A nanobody against a YbjN domain-containing protein from Deinococcus

The surface that this nanobody covered on its target, a YbjN domain-containing protein from Deinococcus, was made mostly of beta strands, with tyrosines lying among charged side chains. Several loops and a stretch of helix completed the site. All changes in binding described here were estimated from computed structures, and none was tested in an experiment.

Target sequence: MKRNLLPLPLFLATLSLTALAPAHAVTADVLDARPASLVKVLSDEGYKPELRPGDDKTQPSIALKVSGDTIYLYFSGCENGLCRRVTASNGFEFPKDRGGLTKMLAGWNAEWYSQAYEDKDGVYLDASYMLTGGYTKANFTAWFDAYLEDYGDFGEKLY

Starting nanobody sequence: DVQLVESGGGLVQAGGSLRLSCAASGFTISFGYMYWGRQAPGKGREWVSGIDGHFGSTAYASSVKGRFTISRDNAKNTLYLQMNNLKPEDTALYYCVKEVGARSASSNPQDVYDYWGQGTQVTVSS

Modelled complex:
């Protein structure tokens, strides 16, 4: 390497530019906020998603079987076929002994990223994912895998 | 035991209305997805309309959209299909289905099959 006093900082600046080259990082896989794009992601990951289209008054959803359960994903904020969010929201029947349920749910919500809550009919576990601005398959899949892990762990704690 | 019992079918003239009911027992209908399907003589099964358990979101086959309304009464554990402006091509055996999607202390992770009713006959004469 030739030795030049401060021109090496210019060489280091060009190294910084090459180290920050943006095109090699993430360019190929940004997906749009259409429900069909997410169906394709789930299919590519080996699930068998069923798209349930909405209409003027209802938002679309996806159903898929996971370990014998049906897991539901609900789109929201949909305009012109583009949706702001998708929410995994799946229910559990009340345990036989409901003593301590409120405390268990508060403990869950203080420790985990999914939201647990009860209503008059049972207990739900929710997590939301933002679609606005685009997303990658890898990012969504990491989120969905985390939800499924929480779903299993929550069921174990609830019963 | 899980049971789904459909009722409200019958003979009706074209342009008429019927309301089908699906009374559920052995599970809570507020969870998971329920739907109405139909099977006309000599044809395959057709999905007609579905409703999700938590948000109550509904969907319809294009052949019935605007004429049929799916609903439920969680207190009665009953699913409904209001059918208006009936046509001869709506003649079919109508059945309700409950997807396995609620967990309970008694849930077997090997329960991979949905629950099916016996069906109720709808016949639309011209």
């Amino acid at each position: 390497m030739k030795r030049n006093l401060l021109p090496l900082p210019l060489f280091l600046a060009t190294l910084s530019l090459t180290a920050l080259a943006p095109a090699h990082a993430v360019t190929a896989d940004v997906l749009d906020a259409r429900p069909a794009s997410l169906v394709k992601v789930l299919s590519d990951e080996g699930y068998k998603p069923e798209l349930r289209p909405g209409d003027d008054k209802t938002q679309p959803s996806i159903a898929l079987k996971v370990s014998g359960d049906t897991i539901y994903l609900y789109f929201s904020g949909c305009e012109n076929g583009l949706c702001r969010r998708v929410t995994a929201s799946n229910g559990f029947e009340f345990p036989k002994d409901r003593g301590g349920l409120t405390k268990m749910l508060a403990g869950w919500n203080a420790e985990w990223y999914s939201q647990a809550y009860e209503d008059k009919d049972g207990v739900y576990l929710d997590a939301s994912y933002m679609l606005t601005g685009g997303y990658t398959k890898a990012n969504f899949t990491a989120w969905f895998d985390a939800y499924l892990e929480d779903y299993g762990d929550f069921g174990e704690k609830l019963y | 035991d899980v049971q789904l019992v459909e009722s409200g079918g019958g003979l009706v003239q074209a342009g008429g209305s019927l309301r089908l009911s699906c009374a559920a027992s052995g599970f809570t209908i507020s969870f998971g997805y329920m739907y109405w399907g139909r099977q006309a003589p000599g044809k395959g099964r057709e999905w007609v309309s579905g409703i999700d358990g938590h948000f109550g979101s509904t969907a319809y086959a294009s052949s019935v959209k605007g004429r049929f309304t799916i609903s439920r009464d969680n207190a009665k554990n009953t699913l409904y299909l209001q059918m208006n402006n009936l046509k001869p091509e709506d003649t079919a055996l109508y059945y309700c289905v409950k997807e396995v999607g609620a967990r309970s202390a008694s849930s077997n992770p090997q329960d991979v099959y949905d629950y099916w009713g016996q069906g109720t006959q709808v016949t639309v004469s011209s």

Residues were numbered sequentially along each chain, not by an antibody scheme. At the start, the binder's first binding loop, CDR1, laid Phe31 against target Tyr124 and Tyr33 against target Tyr72. CDR2 met target Tyr74, while CDR3 paired its backbone with target Thr70 and reached toward the helix. Each step was built on the best design so far and compared with it.

The first step changed binder Val100 to Arg and Ser104 to Val, and predicted binding was weaker. In CDR3, Val100 had formed backbone hydrogen bonds with target Thr70, and Ser104 had rested on target Glu93. The variant could not be placed reliably, so its new contacts were unknown.

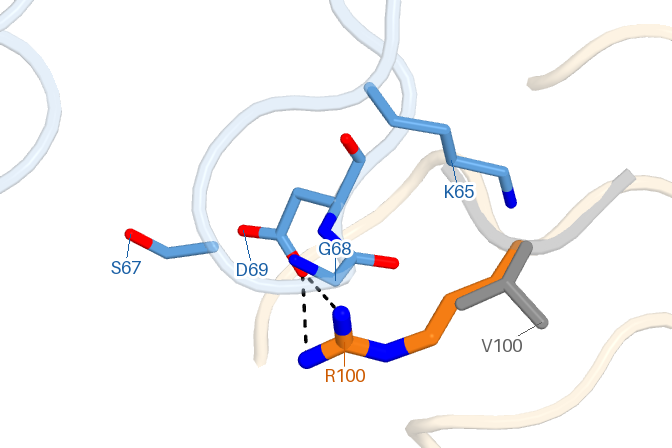
Binder Val100 to Arg near target Lys65 and Asp69, with the old side chain gray, the new one orange and target residues blue. Only one of the repeated predictions is pictured each time, with dashes for its possible hydrogen bonds; a bond that most other predictions lack is treated as absent in the text.

Next came Tyr33 to Phe, Asp111 to Asn and Val112 to Tyr in the binder, which weakened predicted binding. Tyr33 had lain against target Arg52 and Tyr72, whereas the two CDR3 residues had little or no contact. Phenylalanine kept the ring without its hydroxyl, but no dependable complex emerged to show whether that mattered.

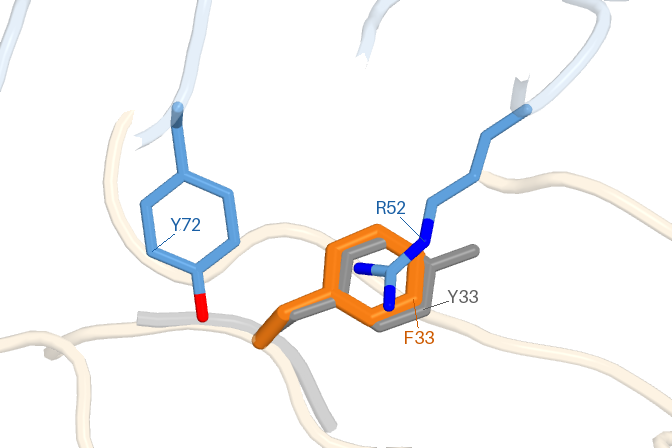
Binder Tyr33 to Phe beside target Arg52 and Tyr72.

With binder Glu99 to Leu and Ala105 to Pro, predicted binding was also weaker. In CDR3, Glu99 had made a salt bridge to target Arg52 and a hydrogen bond to target Tyr72, and Ala105 had touched target Tyr159. The new pose was uncertain, but a leucine side chain could supply neither polar bond, a plausible cost.

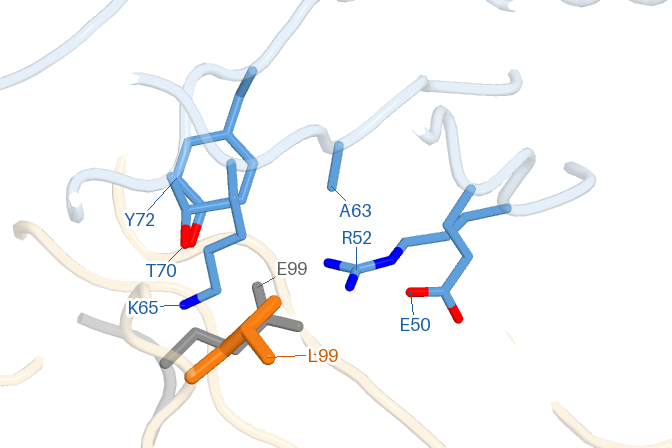
Binder Glu99 to Leu, overlaid on the earlier pose, near target Glu50, Arg52 and Tyr72.

Changing binder Val100 to Glu and Asp111 to Tyr gave weaker predicted binding. Val100 had adjoined target Thr70, while Asp111 had no lasting partner. An acid at position 100 may have been repelled by nearby target Asp69, although the model offered no trustworthy arrangement to check.

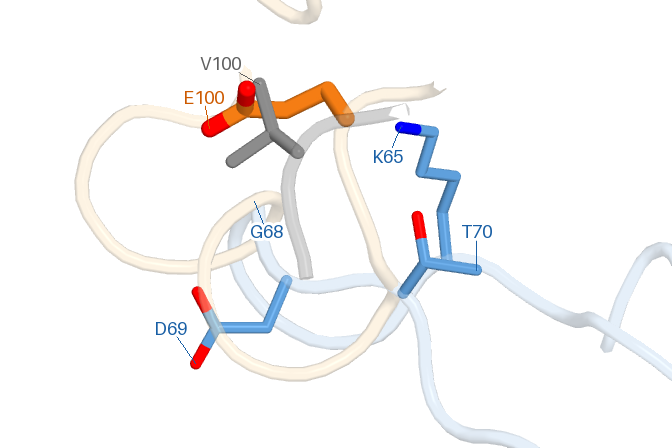
Binder Val100 to Glu, overlaid on the earlier pose, near target Lys65, Asp69 and Thr70.

The next step paired binder Ser30 to Arg with Ser106 to Gly, and predicted binding weakened. Ser30, in CDR1, had sat against target Asp121, and Ser106, in CDR3, had no regular contact. Arginine beside an aspartate could in principle have formed a salt bridge, but this variant found no well-defined position on the target.

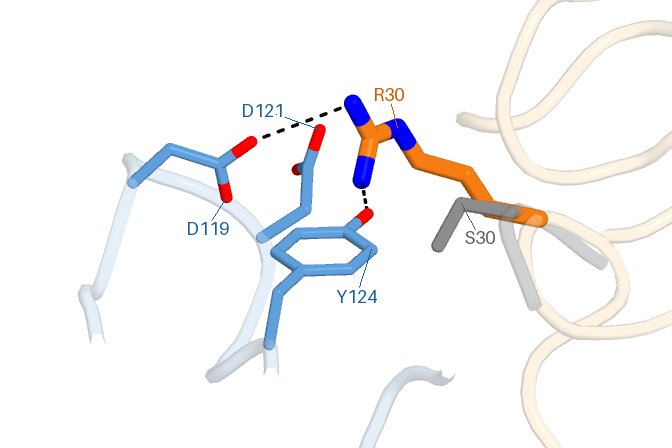
Binder Ser30 to Arg near target Asp119, Asp121 and Tyr124.

Binder Arg103 to Lys and Asp114 to Gly together made predicted binding weaker. These CDR3 residues had formed salt bridges with target Asp69 and Lys65, respectively. Lysine preserved the charge with a shorter reach, whereas glycine removed the acid altogether. The resulting complex was too uncertain to separate their effects.

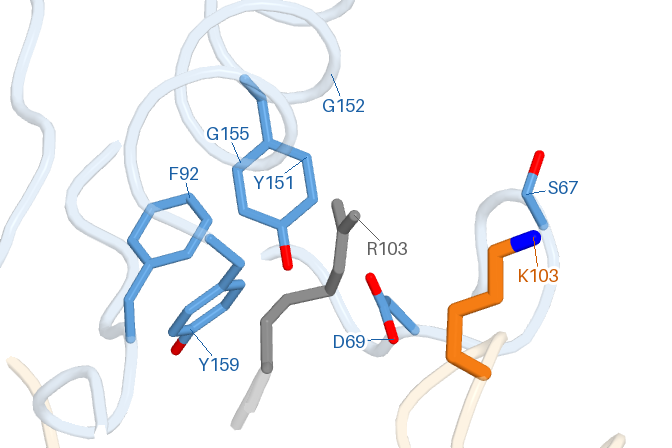
Binder Arg103 to Lys, overlaid on the earlier pose, among target Asp69, Phe92 and Tyr151.

Then came binder Ala102 to Gly and Val112 to Gly, and predicted binding became much stronger. Both CDR3 positions only grazed the target, before and after. Elsewhere, binder Val100 settled against target Lys65 and Asp69, while binder Arg103 lost its salt bridge to target Asp69 and binder Phe31 left target Asp121. Glycine allows backbone shapes that other residues resist, so the pair may have let the loop sit more comfortably. Both substitutions were carried forward.

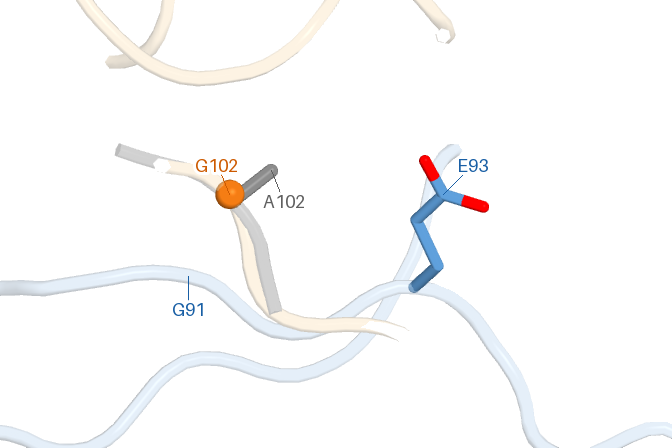
Binder Ala102 to Gly near target Gly91 and Glu93.

On that background, binder Phe31 to Trp, Gly101 to Tyr and Gly112 to Ala made predicted binding much weaker. Phe31 had nestled among target Gly91, Phe92, Glu93, Gly122 and Tyr124, and both glycines had skimmed the surface. Every substitution added bulk, so crowding was a possible cause, though there was no reliable pose to confirm it.

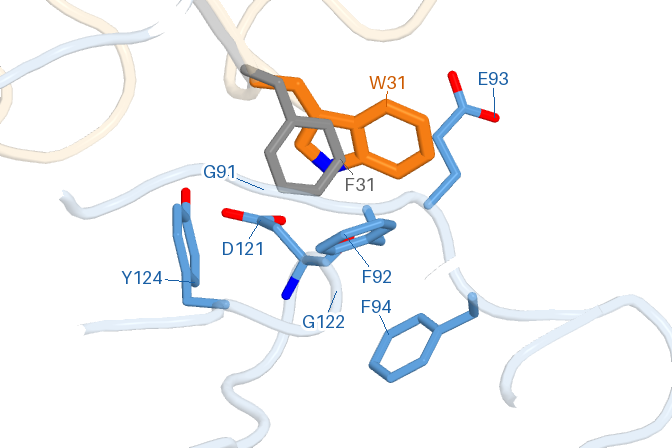
Binder Phe31 to Trp, overlaid on the earlier pose, among target Phe92, Glu93 and Tyr124.

Binder Phe31 to Leu, Gly101 to Asn and Arg103 to Ile followed, giving stronger predicted binding. The smaller Leu31 gave up target Gly91 and Phe92, kept Glu93, Gly122 and Tyr124, and added Asp121. Asn101, like the glycine, made only light contact. Ile103 lay against target Asp69 and bonded to it through the backbone, replacing arginine's contacts around target Phe92 and Tyr151. Hydrogen bonds also appeared from binder Thr28 to target Glu93 and from binder Ser30 and His54 to target Tyr124, suggesting a benefit spread across the loops. All three substitutions were kept.

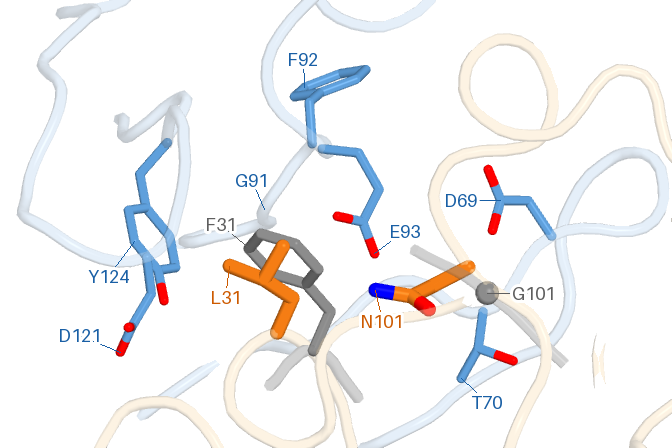
Binder Phe31 to Leu and Gly101 to Asn, with target Asp69, Thr70, Glu93 and Tyr124.

After binder Glu99 to Gln and Ala105 to Tyr, predicted binding was far weaker. Glutamine removed a negative charge close to target Glu50, but that same charge had formed the salt bridge with target Arg52. The bridge may have been worth more than the repulsion cost. However, the pose was unresolved, and a large ring at position 105, by then without a steady contact, could also have interfered.

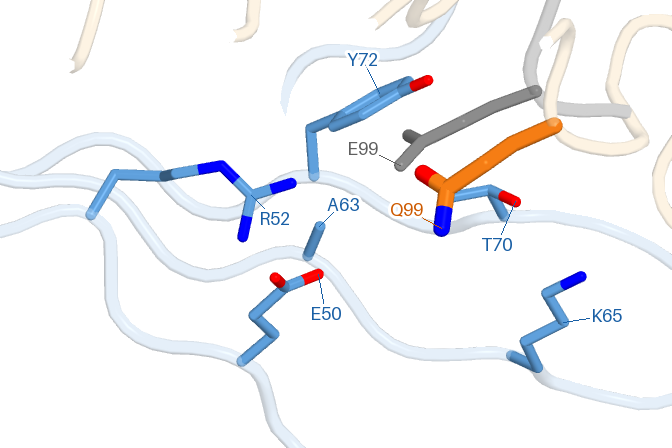
Binder Glu99 to Gln near target Glu50, Arg52 and Tyr72.

The next step combined binder Tyr33 to Phe, Thr58 to Asp and Ser104 to Phe, and predicted binding came out weaker. Phe33 kept the tyrosine's contacts, and position 58 in CDR2 stayed peripheral. Where serine had brushed target Tyr159, Phe104 pressed against target Val66, Ser67, Asp69, Tyr151 and Gly152. Binder Asn101 and Ala105 also gained contacts, while binder Ser30 lost its bond to target Tyr124. These mostly richer contacts did not explain the decline.

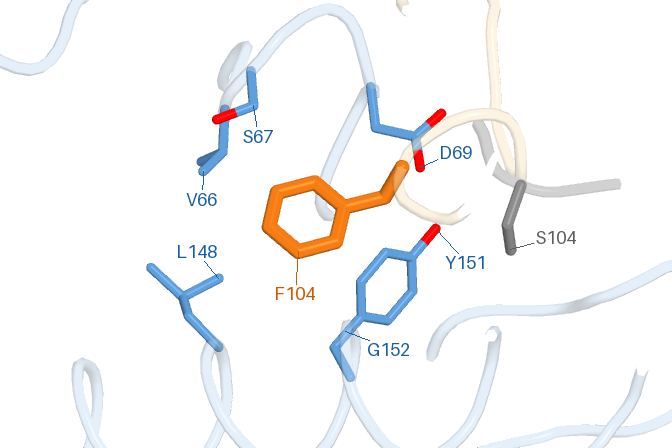
Binder Ser104 to Phe, with the old binder overlaid on the new pose, near target Val66, Asp69 and Tyr151.

Binder Leu31 to Glu, Phe55 to Val and Glu99 to Pro greatly weakened predicted binding. The first put an acid where leucine had touched target Glu93 and Asp121, the second removed a CDR2 ring from target Tyr74, and the third took away the partner of target Arg52. Any of these could have hurt, and the model gave no convincing placement.

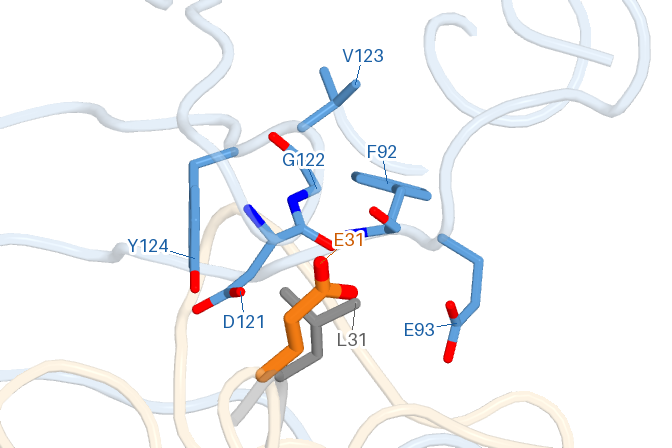
Binder Leu31 to Glu, overlaid on the earlier pose, near target Glu93, Asp121 and Tyr124.

When binder Tyr33 to Phe was paired with Val100 to Ser, predicted binding was much weaker. Phe33 again held target Arg52 and Tyr72. Ser100 kept the backbone bonds to target Thr70 and added a hydrogen bond to the backbone of target Gly68, but no longer leaned on target Lys65. Nonpolar contact with that lysine's long side chain may have mattered more than the new bond, though the missing hydroxyl at binder position 33 could have shared the cost.

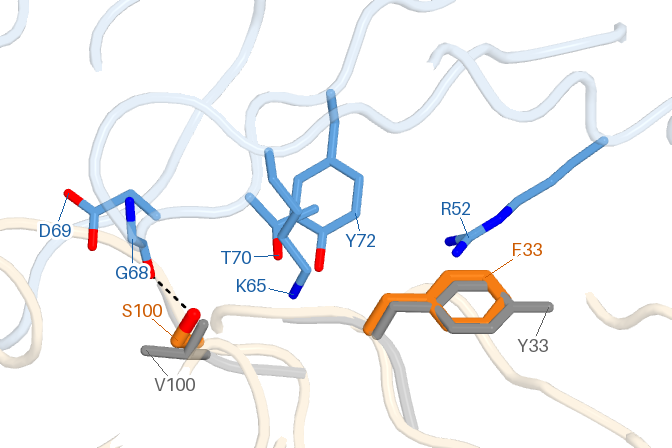
Binder Val100 to Ser and Tyr33 to Phe, with target Arg52, Lys65, Gly68 and Tyr72.

Changing binder His54 to Ile and Gly112 to Gln left predicted binding far weaker. His54, in CDR2, had hydrogen-bonded to target Ser89, Tyr117 and Tyr124, which an isoleucine side chain could not do. Gly112 had by then paired its backbone with target Gly68, a close approach that glutamine might have disturbed. The variant's own contacts could not be established.

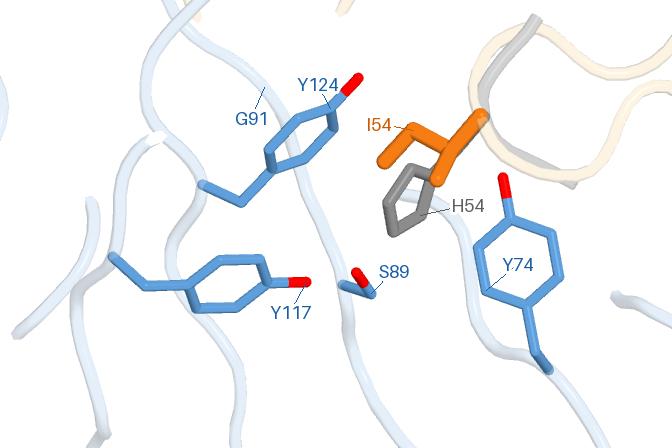
Binder His54 to Ile, overlaid on the earlier pose, near target Ser89, Tyr117 and Tyr124.

The following step made binder Asp52 to Leu, Ile103 to Arg and Ala105 to Leu, with much weaker predicted binding. Asp52, in CDR2, had hydrogen-bonded to target Tyr74, Ile103 had lain on target Asp69, and Ala105 had no steady partner. Losing the aspartate's bond was one possible cause, but without a settled pose the three substitutions could not be untangled.

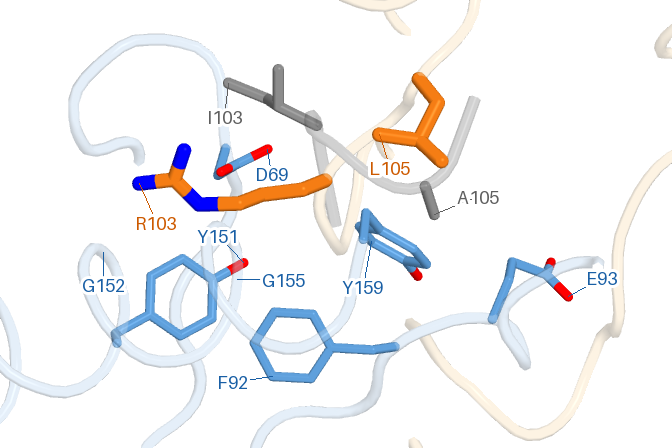
Binder Ile103 to Arg and Ala105 to Leu near target Asp69, Tyr151 and Tyr159.

With binder Val100 to Pro and Ala105 to Pro, predicted binding grew stronger. Pro100 retained the contact with target Lys65 and the backbone bonds to target Thr70, and also rested on target Gly68. Pro105, like the alanine, had no lasting contact. Proline restricts the backbone, so the pair may have steadied CDR3 in a suitable shape. The gain came even though binder Leu31 left target Gly122 and binder His54 lost its bonds to target Tyr117 and Tyr124. Both prolines joined the best design so far.

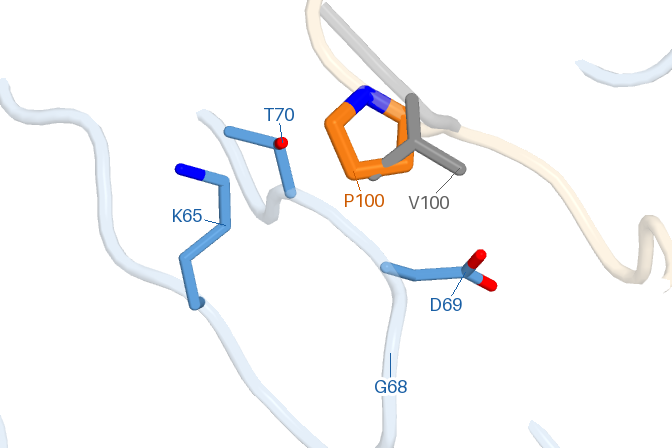
Binder Val100 to Pro beside target Lys65, Gly68 and Thr70.

In the binder's CDR1, Phe27 to Lys, Thr28 to Asp and Gly32 to Tyr made predicted binding far weaker. Thr28 had hydrogen-bonded to target Glu93, while Phe27 and Gly32 had only brushed target Glu93 and Tyr72, respectively. Aspartate may have turned that bond into a repulsion between acids, although no reliable structure showed it.

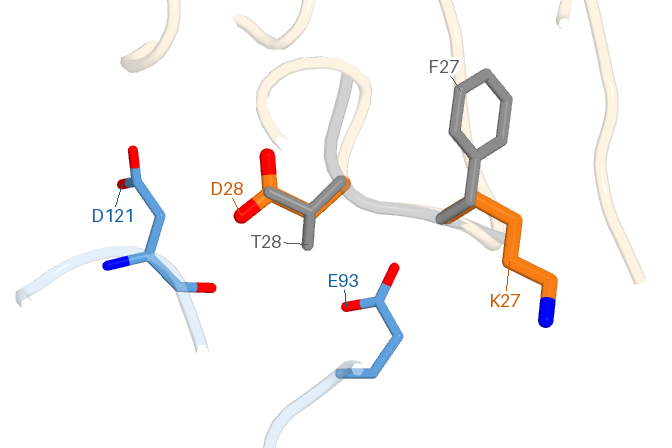
Binder Thr28 to Asp and Phe27 to Lys, overlaid on the earlier pose, near target Glu93 and Asp121.

Binder Phe27 to Ile with Ser57 to Asn yielded weaker predicted binding. Position 27 still grazed target Glu93, and position 57, in CDR2, still lay against target Thr58. Binder His54 even regained its hydrogen bonds to target Tyr117 and Tyr124, so the contacts left this outcome unexplained.

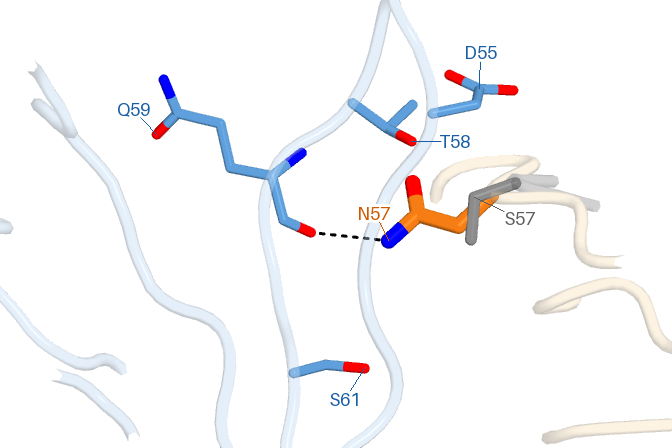
Binder Ser57 to Asn near target Asp55, Thr58 and Gln59.

The best design overall was the one that had gained the two prolines. It carried Phe31 to Leu, Val100 to Pro, Gly101 to Asn, Ala102 to Gly, Arg103 to Ile, Ala105 to Pro and Val112 to Gly. Its predicted binding was much stronger than that of the starting nanobody, and its interface was modeled with confidence.

Final nanobody sequence: DVQLVESGGGLVQAGGSLRLSCAASGFTISLGYMYWGRQAPGKGREWVSGIDGHFGSTAYASSVKGRFTISRDNAKNTLYLQMNNLKPEDTALYYCVKEPNGISPSSNPQDGYDYWGQGTQVTVSS

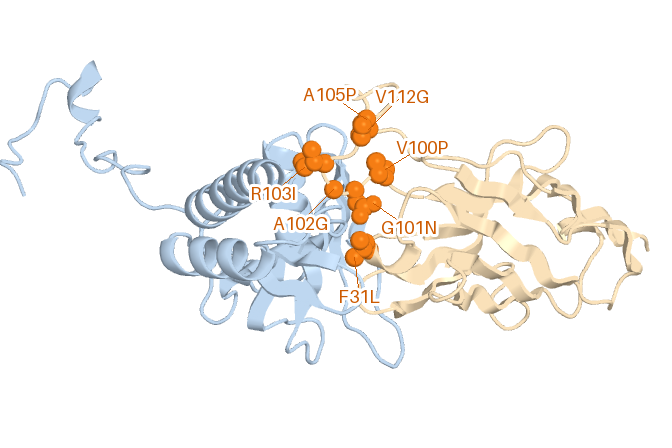
The whole final complex, with the target pale blue, the binder pale orange and side chains that differ from the start as orange spheres.

Taken together, the predictions favored a binder that kept its polar anchors: Glu99 for target Arg52 and Tyr72, Asp114 for target Lys65, Asp52 for target Tyr74, His54 for target Ser89 and Thr28 for target Glu93. Around these, they favored binder rings Tyr33 and Phe55 on target Tyr72 and Tyr74, and a medium-sized nonpolar residue at binder position 31 against target Tyr124. In CDR3, they favored a compact nonpolar residue at 100, touching target Lys65 with its backbone bonded to target Thr70, along with glycines at 102 and 112, proline at 105, and isoleucine at 103, which ended against target Tyr151 and Gly155 in the helix.

Because the substitutions came in groups, each preference remained an inference. With that caution, the predictions argued against acids at binder positions 28, 31 and 100, extra bulk at 31 and 112, and removal of the charge at 99 or the hydroxyl at 33. Added contacts alone did not ensure stronger predicted binding, and the favored designs kept their anchors while adjusting the size and flexibility of the residues around them.